Mutating a minibinder against RNA polymerase III subunit RPC9

The binder covers a largely helical surface of RPC9, a subunit of DNA-directed RNA polymerase III from Leotiomycetes, where hydrophobic side chains lie among polar and charged ones. All structures and outcomes here are computed predictions, and none has been measured.

Target sequence: MKILEAQSATLTNFEVYTHLKDVQTKHRTGGRRPGNLDNVMKELIQYLEEAPSPLAQKPCPYKEDTIRNLLEQLRPYDLTKAEILMIINHRPTSMENLNIIIEELELRFPDENEQWAIIDIVKEVLGAQDAEEMKQAMADNTEIAKKDEQKRQEDEKRRYDAMMMDE

Starting binder, 85 residues: HHHHHHHRRLEKIFRKLGEVPDEIEDEEDREIFKEILRALFQNAGLLFRLLFYAQKAKKFDGDHAFKNGHGHAVNFFVFFFYKFV

Co-folded model of the target and the binder:
Amino acid sequence: MKILEAQSATLTNFEVYTHLKDVQTKHRTGGRRPGNLDNVMKELIQYLEEAPSPLAQKPCPYKEDTIRNLLEQLRPYDLTKAEILMIINHRPTSMENLNIIIEELELRFPDENEQWAIIDIVKEVLGAQDAEEMKQAMADNTEIAKKDEQKRQEDEKRRYDAMMMDE
Amino acid sequence: HHHHHHHRRLEKIFRKLGEVPDEIEDEEDREIFKEILRALFQNAGLLFRLLFYAQKAKKFDGDHAFKNGHGHAVNFFVFFFYKFV
């Protein structure tokens, strides 16, 4: 059960992404989806998959138990549902970003150690890759896949060339 | 700026959603449309808040940067709010 289900139809970005990816792969029974709707769905999926979205981290730390773990660790800080949603979706890993999400942060948490504890929980549970690290990890994965494909093609060519050698 | 690029990308998705036919016959497709719309508003609200406070934190000395940068973003979201609500 998701804590955000208490508000009808409110989903985290992770839940939206997971559901829409599932929708993309399922067979439809009611005919073809309107092309414009399908295009928007694809665009939103891409928006959620690409840096600087926290879901673009490699490996991605967001899973169902990840969100539950975050909520358990954040419980002592009595954050609002809206603040929790923003933390899940934005992943504030700096004091500057946390201050944007929690209004009057210094008044609500006068002990600076509590402010840093929240940031440390967010980093530990939701990851800490910044946008440049995400882009680099994506580029590295693509290059590895290209090299693996080139190696397979070269091996096939060598096998073909060896087979064509008579005697 | 990365924040401005992210905001413009979200705006593009909103515009494409406005091109979807008003009447969607399939119930599953109607629910997908509503889910996308809610997700876009949710992300737009967060992004606007981040843009506002990022400008404020960078060069806060008055209302000048706030009015110029966030006024355009607010007008855009109000326009799309009226279209979809």

Each round mutates the parent sequence, meaning the best design so far. Mutations are always in the binder, and target residues are marked as such.

1. Q: Lys12 grazes target Glu43, and Asp26 forms a salt bridge with target Arg28. What does K12A+D26E do?

A: Predicted binding is about the same, and the parent sequence stays. Ala12 has no lasting contact and Glu26 only brushes target Arg28, suggesting that neither original contact is essential.

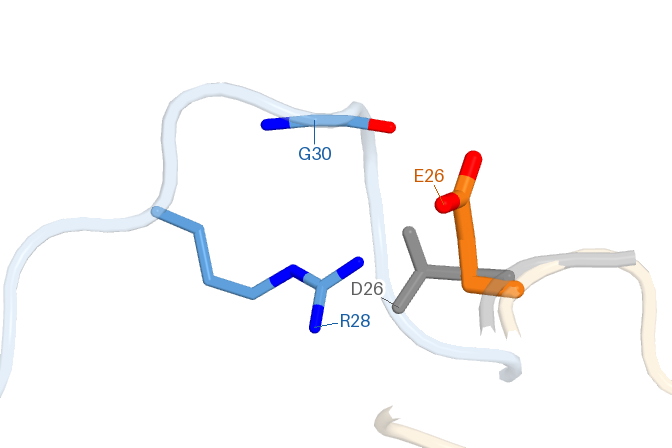
D26E near target Arg28 and Gly30, with the old side chain gray, the new one orange and target residues blue. Only one of the repeated predictions is pictured each time, with dashes for its possible hydrogen bonds; the text follows the consensus of the predictions, so the two can differ.

2. Q: Arg9 lies against target Tyr47 and pairs with target Glu50, while Phe33 meets target Leu37. How does R9Q+F33L fare?

A: Predicted affinity is much lower. Gln9 and Leu33 keep the packing partners, but the salt bridge disappears and the binder shifts, losing links to target Val23, Arg28 and Glu43. Either the lost charge or the smaller side chain at 33 could be responsible.

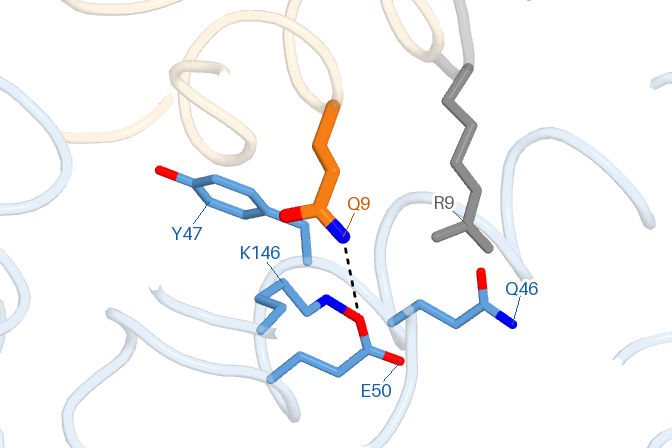
R9Q near target Gln46, Tyr47 and Glu50, with the old binder laid onto the new pose.

3. Q: In helix 2, Asp29 pairs with target Arg28 and Arg33, while Asn43 hydrogen-bonds to target Asn13 and touches target Tyr47. What follows from D29E+N43S?

A: Computed binding goes down sharply. The binder cannot be placed reliably, so its new contacts are unknown. Both mutations keep polarity but alter length, so reach may matter at one or both sites.

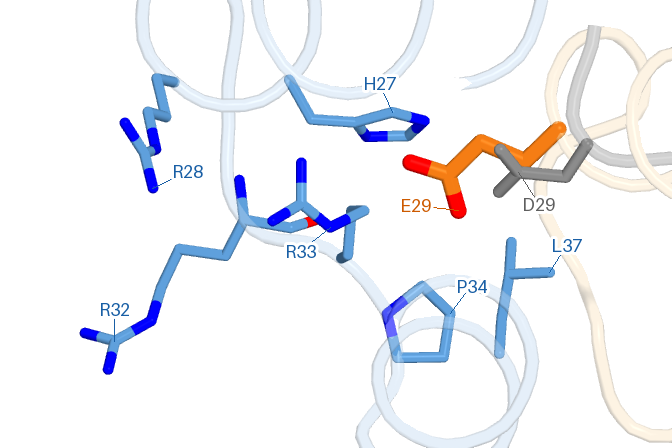
D29E near target Arg28, Arg33 and Leu37.

4. Q: Glu35 touches target Leu11 and hydrogen-bonds to target His19, while Leu46 rests on target Met86 and His90. What does E35I+L46Y do?

A: The design is predicted to bind more tightly and becomes the parent sequence. Ile35 meets target Leu11 and Val16, and Tyr46 spans target His90, Ile100 and Ile101, although His6 loses its hydrogen bond to target Tyr47. Both mutations plausibly improve hydrophobic packing, but this round cannot separate them.

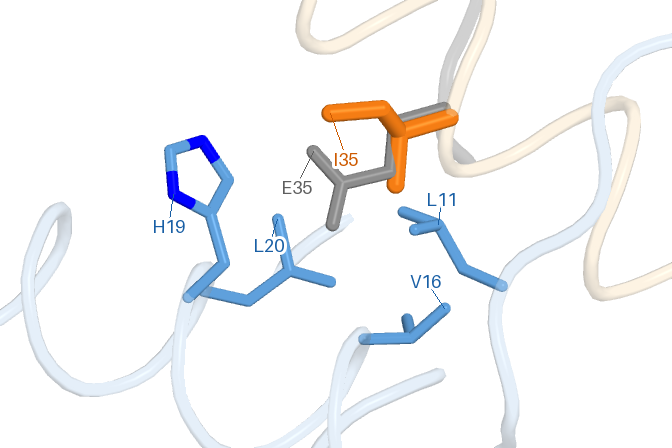
E35I near target Leu11, Val16 and His19.

5. Q: Arg38 touches target Ala9, and Tyr53 lies against target Glu96, Asn99 and Ile100. What comes of R38E+Y53W?

A: Predicted affinity hardly changes, and neither mutation is kept. Glu38 meets target Ala6, while Trp53 retains only target Ile100. Elsewhere His6 regains its hydrogen bond and Gln42 loses one, so gains and losses may cancel.

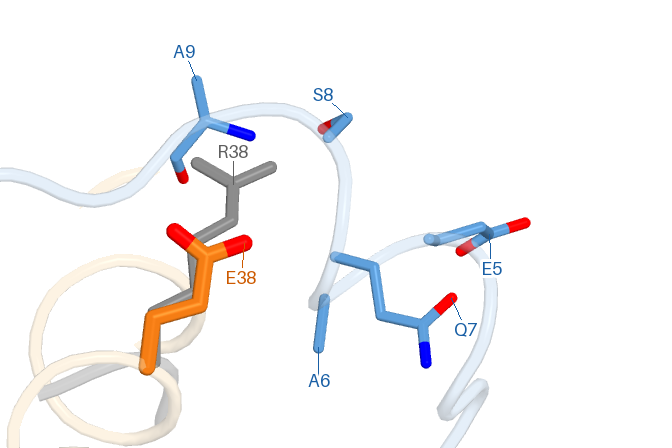
R38E near target Ala6 and Ala9.

6. Q: His6 touches target Pro52. Arg49 touches target Met86, hydrogen-bonds to the backbone of target Ile100 and Ile101, and pairs with target Glu103. How does H6R+R49K fare?

A: Predicted binding is weaker. Arg6 finds no stable partner, and Lys49 only skims the target. Lysine offers fewer hydrogen-bond donors than arginine, but the loss could also come from position 6.

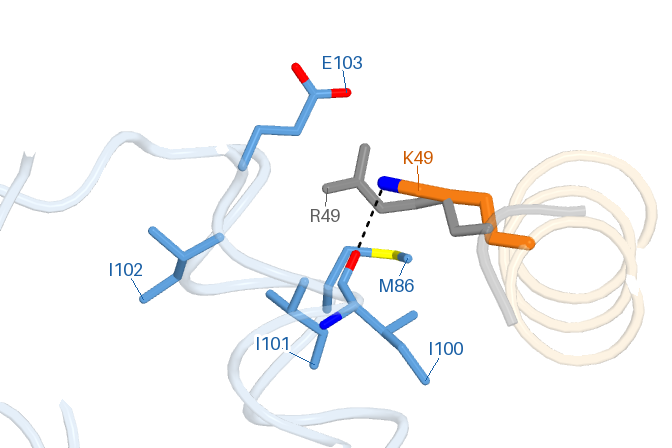
R49K near target Met86, Ile100, Ile101 and Glu103.

7. Q: Phe41 has no lasting target contact, and Arg49 holds the network just described. What does F41S+R49K do?

A: Computed binding stays about level, and the parent sequence stands. Ser41 makes no stable contact, and Lys49 keeps only target Met86. The Arg49 network seems dispensable here, perhaps offset by new hydrogen bonds from His6 to target Tyr47 and Arg38 to target Thr10.

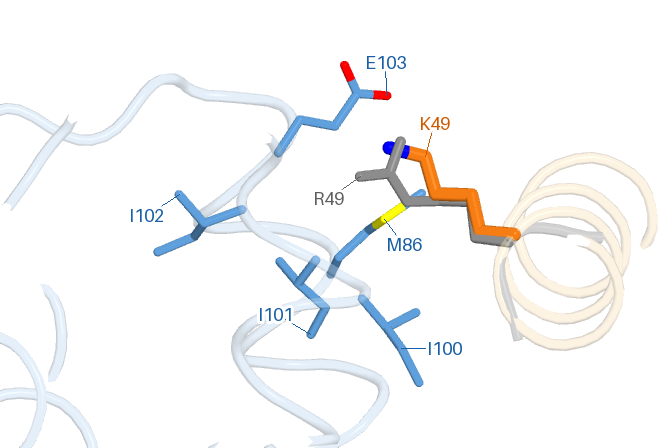
R49K beside target Met86 and Ile100 through Glu103.

8. Q: His6 touches target Pro52, and Ile32 sits against target Val23 and Leu37. What follows from H6R+I32L?

A: Predicted affinity decreases. Arg6 has no stable contact, and Leu32 meets target Arg33, Leu37 and Met41. The binder shifts, taking Arg9 and Leu10 off target Tyr47. Leucine's different branching may drive the shift, though its effect is not isolated.

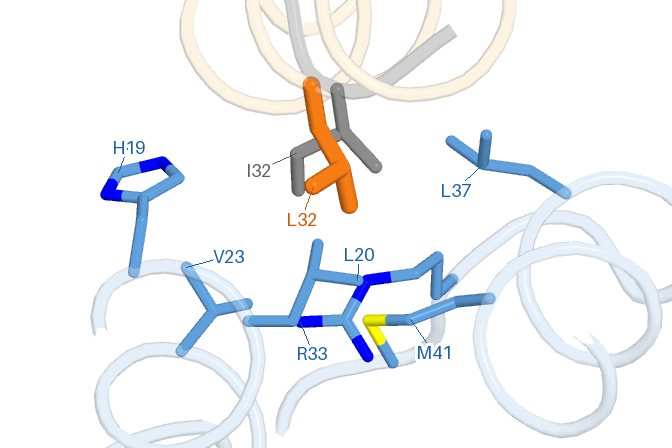
I32L near target Val23, Arg33, Leu37 and Met41.

9. Q: His4 has no regular target partner, and Arg38 touches target Ala9. What comes of H4L+R38I?

A: Predicted binding is essentially unchanged, so neither is carried forward. Leu4 remains unengaged, and Ile38 touches target Ala9 and Leu11. Extra hydrophobic contact here appears to add little.

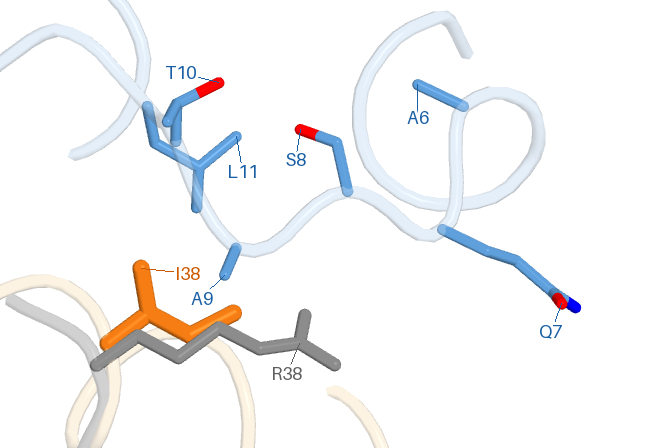
R38I near target Ala9 and Leu11.

10. Q: Gln42 hydrogen-bonds to the backbone of target Leu11, while Phe84 in helix 3 has no lasting contact. How does Q42E+F84I fare?

A: Predicted affinity is similar, and the parent sequence stays. Glu42 touches target Leu85 and hydrogen-bonds to target Asn89 and His90, while Ile84 stays unengaged. One set of polar contacts apparently substitutes for another.

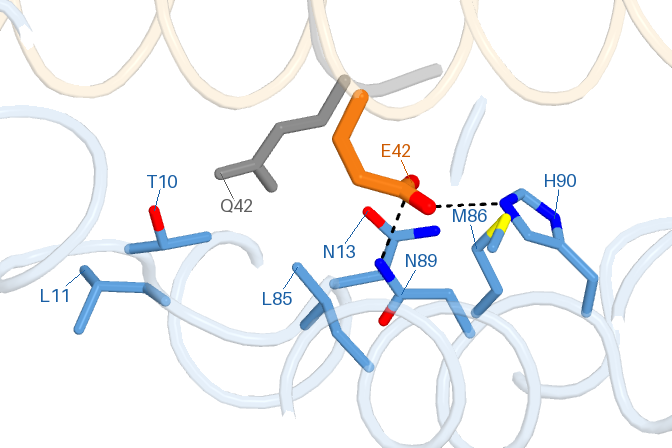
Q42E near target Leu11, Leu85, Asn89 and His90.

11. Q: His6 touches target Pro52, and Leu50 rests on target Ile100. What does H6R+L50A do?

A: Computed binding goes up, and both mutations join the parent sequence. Arg6 lies against target Tyr47 and Pro52, hydrogen-bonds to that tyrosine's backbone and pairs with target Glu50. Ala50 still touches target Ile100, and His2 reaches target Pro52. Arg6 made no such contacts in rounds 6 and 8, so any benefit seems to depend on the accompanying mutation.

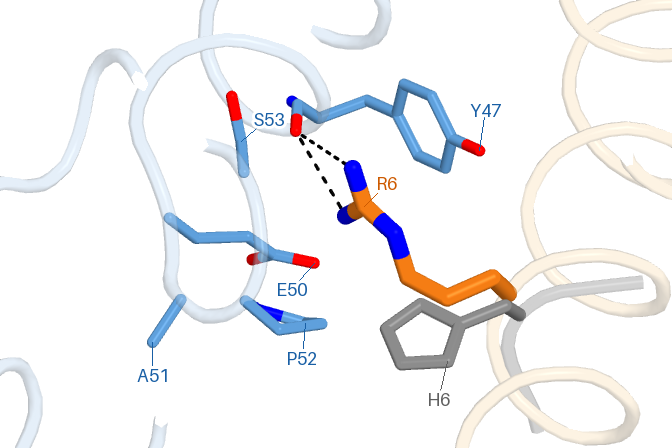
H6R near target Tyr47, Glu50 and Pro52.

12. Q: Glu19 has a backbone hydrogen bond with target Asn36, and Tyr46 covers target His90, Ile100 and Ile101. What follows from E19D+Y46L?

A: The design is predicted to bind more weakly. Asp19 keeps the backbone bond, whereas Leu46 returns to target Met86 and His90. Losing the ring's reach to the target isoleucines is the likely cost.

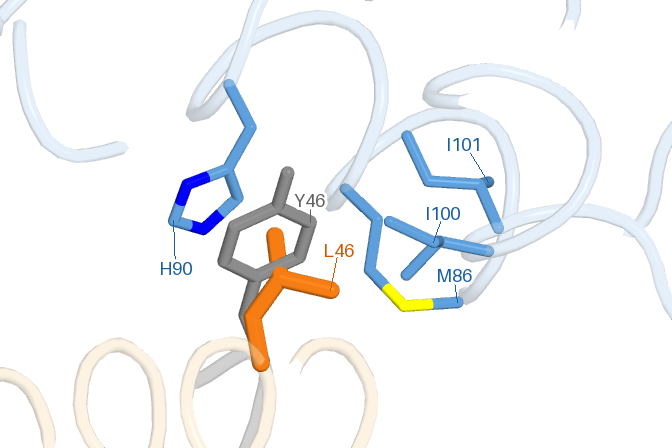
Y46L near target Met86, His90, Ile100 and Ile101.

13. Q: Glu19 bonds to target Asn36, and Gln42 to the backbone of target Leu11. What comes of E19D+Q42N?

A: Computed binding barely moves, and neither is kept. Asp19 retains its bond, while the shorter Asn42 only grazes target Thr10, Leu11 and Leu85. Tolerance of E19D here points to Y46L as the cause in round 12.

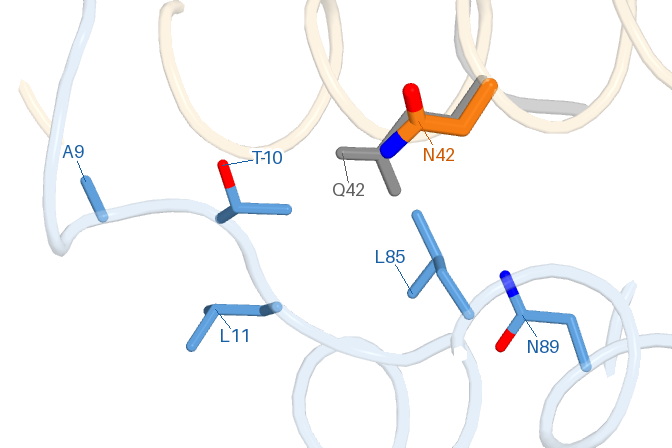
Q42N near target Thr10, Leu11 and Leu85.

14. Q: Leu17 rests on target Val40, while Asp29 pairs with target Arg28 and Arg33 and touches target Leu37. How does L17A+D29M fare?

A: Predicted binding is far weaker. Ala17 loses contact, Met29 keeps only target Leu37, and the binder shifts, pulling Arg6 off target Tyr47. Lost salt bridges, lost hydrophobic packing or both may explain it.

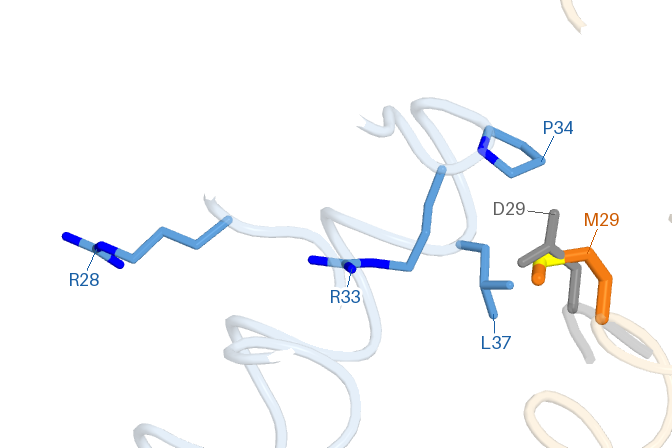
D29M near target Arg28, Arg33 and Leu37.

15. Q: Arg38 and Gln42 hydrogen-bond to the backbone of target Ala9 and Leu11, respectively. What does R38V+Q42N do?

A: Predicted affinity holds about steady, and the parent sequence remains. Val38 has no lasting contact, and Asn42 merely brushes target Leu11 and Leu85. These hydrogen bonds seem to contribute little, perhaps because water can replace them.

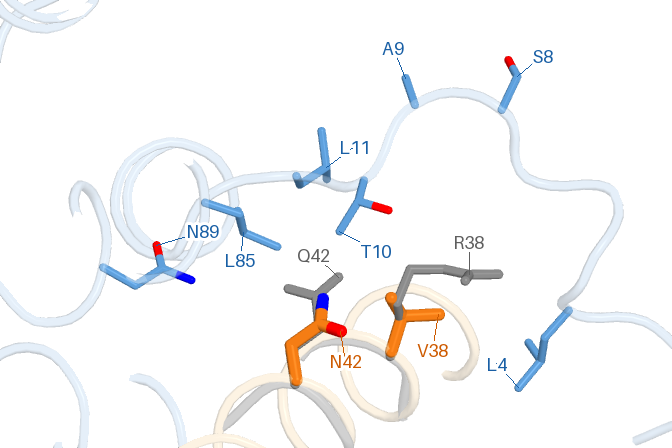
R38V+Q42N near target Ala9, Leu11 and Leu85.

16. Q: Lys16 pairs with target Glu43, while Asn43 hydrogen-bonds to target Asn13 and touches target Tyr47. What follows from K16G+N43T?

A: Predicted affinity decreases greatly. Gly16 loses the salt bridge, Thr43 keeps only target Tyr47, and the binder shifts, separating Arg6 from that tyrosine. Glycine may destabilize helix 1, and threonine may be too short to reach target Asn13.

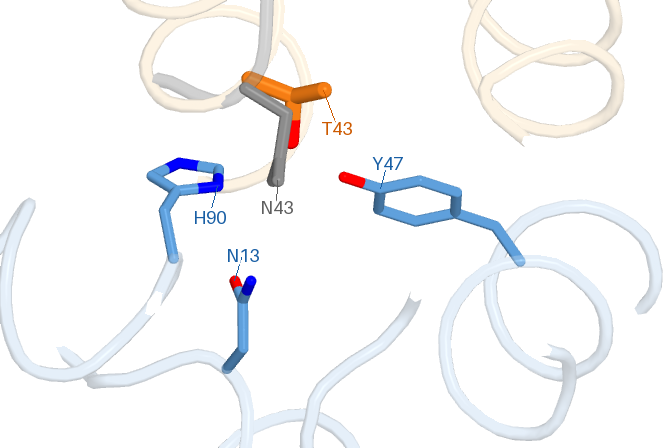
N43T near target Asn13, Tyr47 and His90.

The best design comes from round 11, carries H6R+E35I+L46Y+L50A and is predicted to bind more tightly than the start, with a confidently modelled interface.

Final sequence: HHHHHRHRRLEKIFRKLGEVPDEIEDEEDREIFKIILRALFQNAGYLFRALFYAQKAKKFDGDHAFKNGHGHAVNFFVFFFYKFV

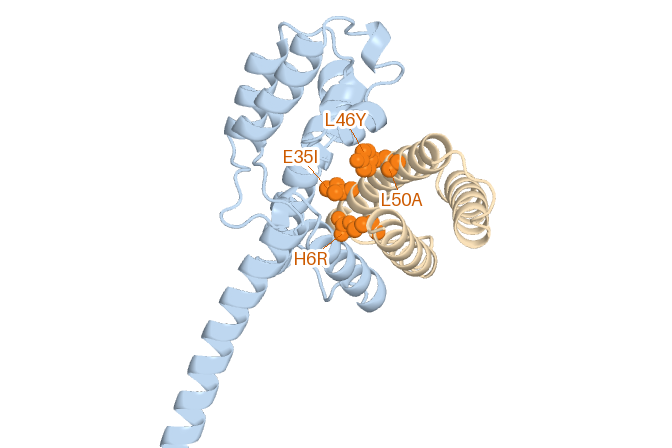
The final complex, with the target pale blue, the binder pale orange and the side chains of H6R+E35I+L46Y+L50A as orange spheres.

The predictions favor a hydrophobic center flanked by complementary charges. In helix 2, Ile32, Phe33, Ile35 and Ile36 cover the nonpolar face that includes target Val16, Val23, Leu37 and Val40. Tyrosine is favored over leucine at 46, where it reaches target Ile100 and Ile101. Asp29 supplies a short acid for target Arg28 and Arg33, and Asn43 an amide for target Asn13. In helix 1, Leu17 covers target Val40, while Arg9 and Lys16 meet target Glu43 and Glu50, joined by Arg6 when it accompanies Ala50.

Positions 38 and 42 tolerate varied side chains. The predictions disfavor changing Asp29 or Asn43, removing the charge at 9 or 16, shrinking Leu17 or Phe33, and putting leucine at 32, although each of these warnings rests on paired mutations.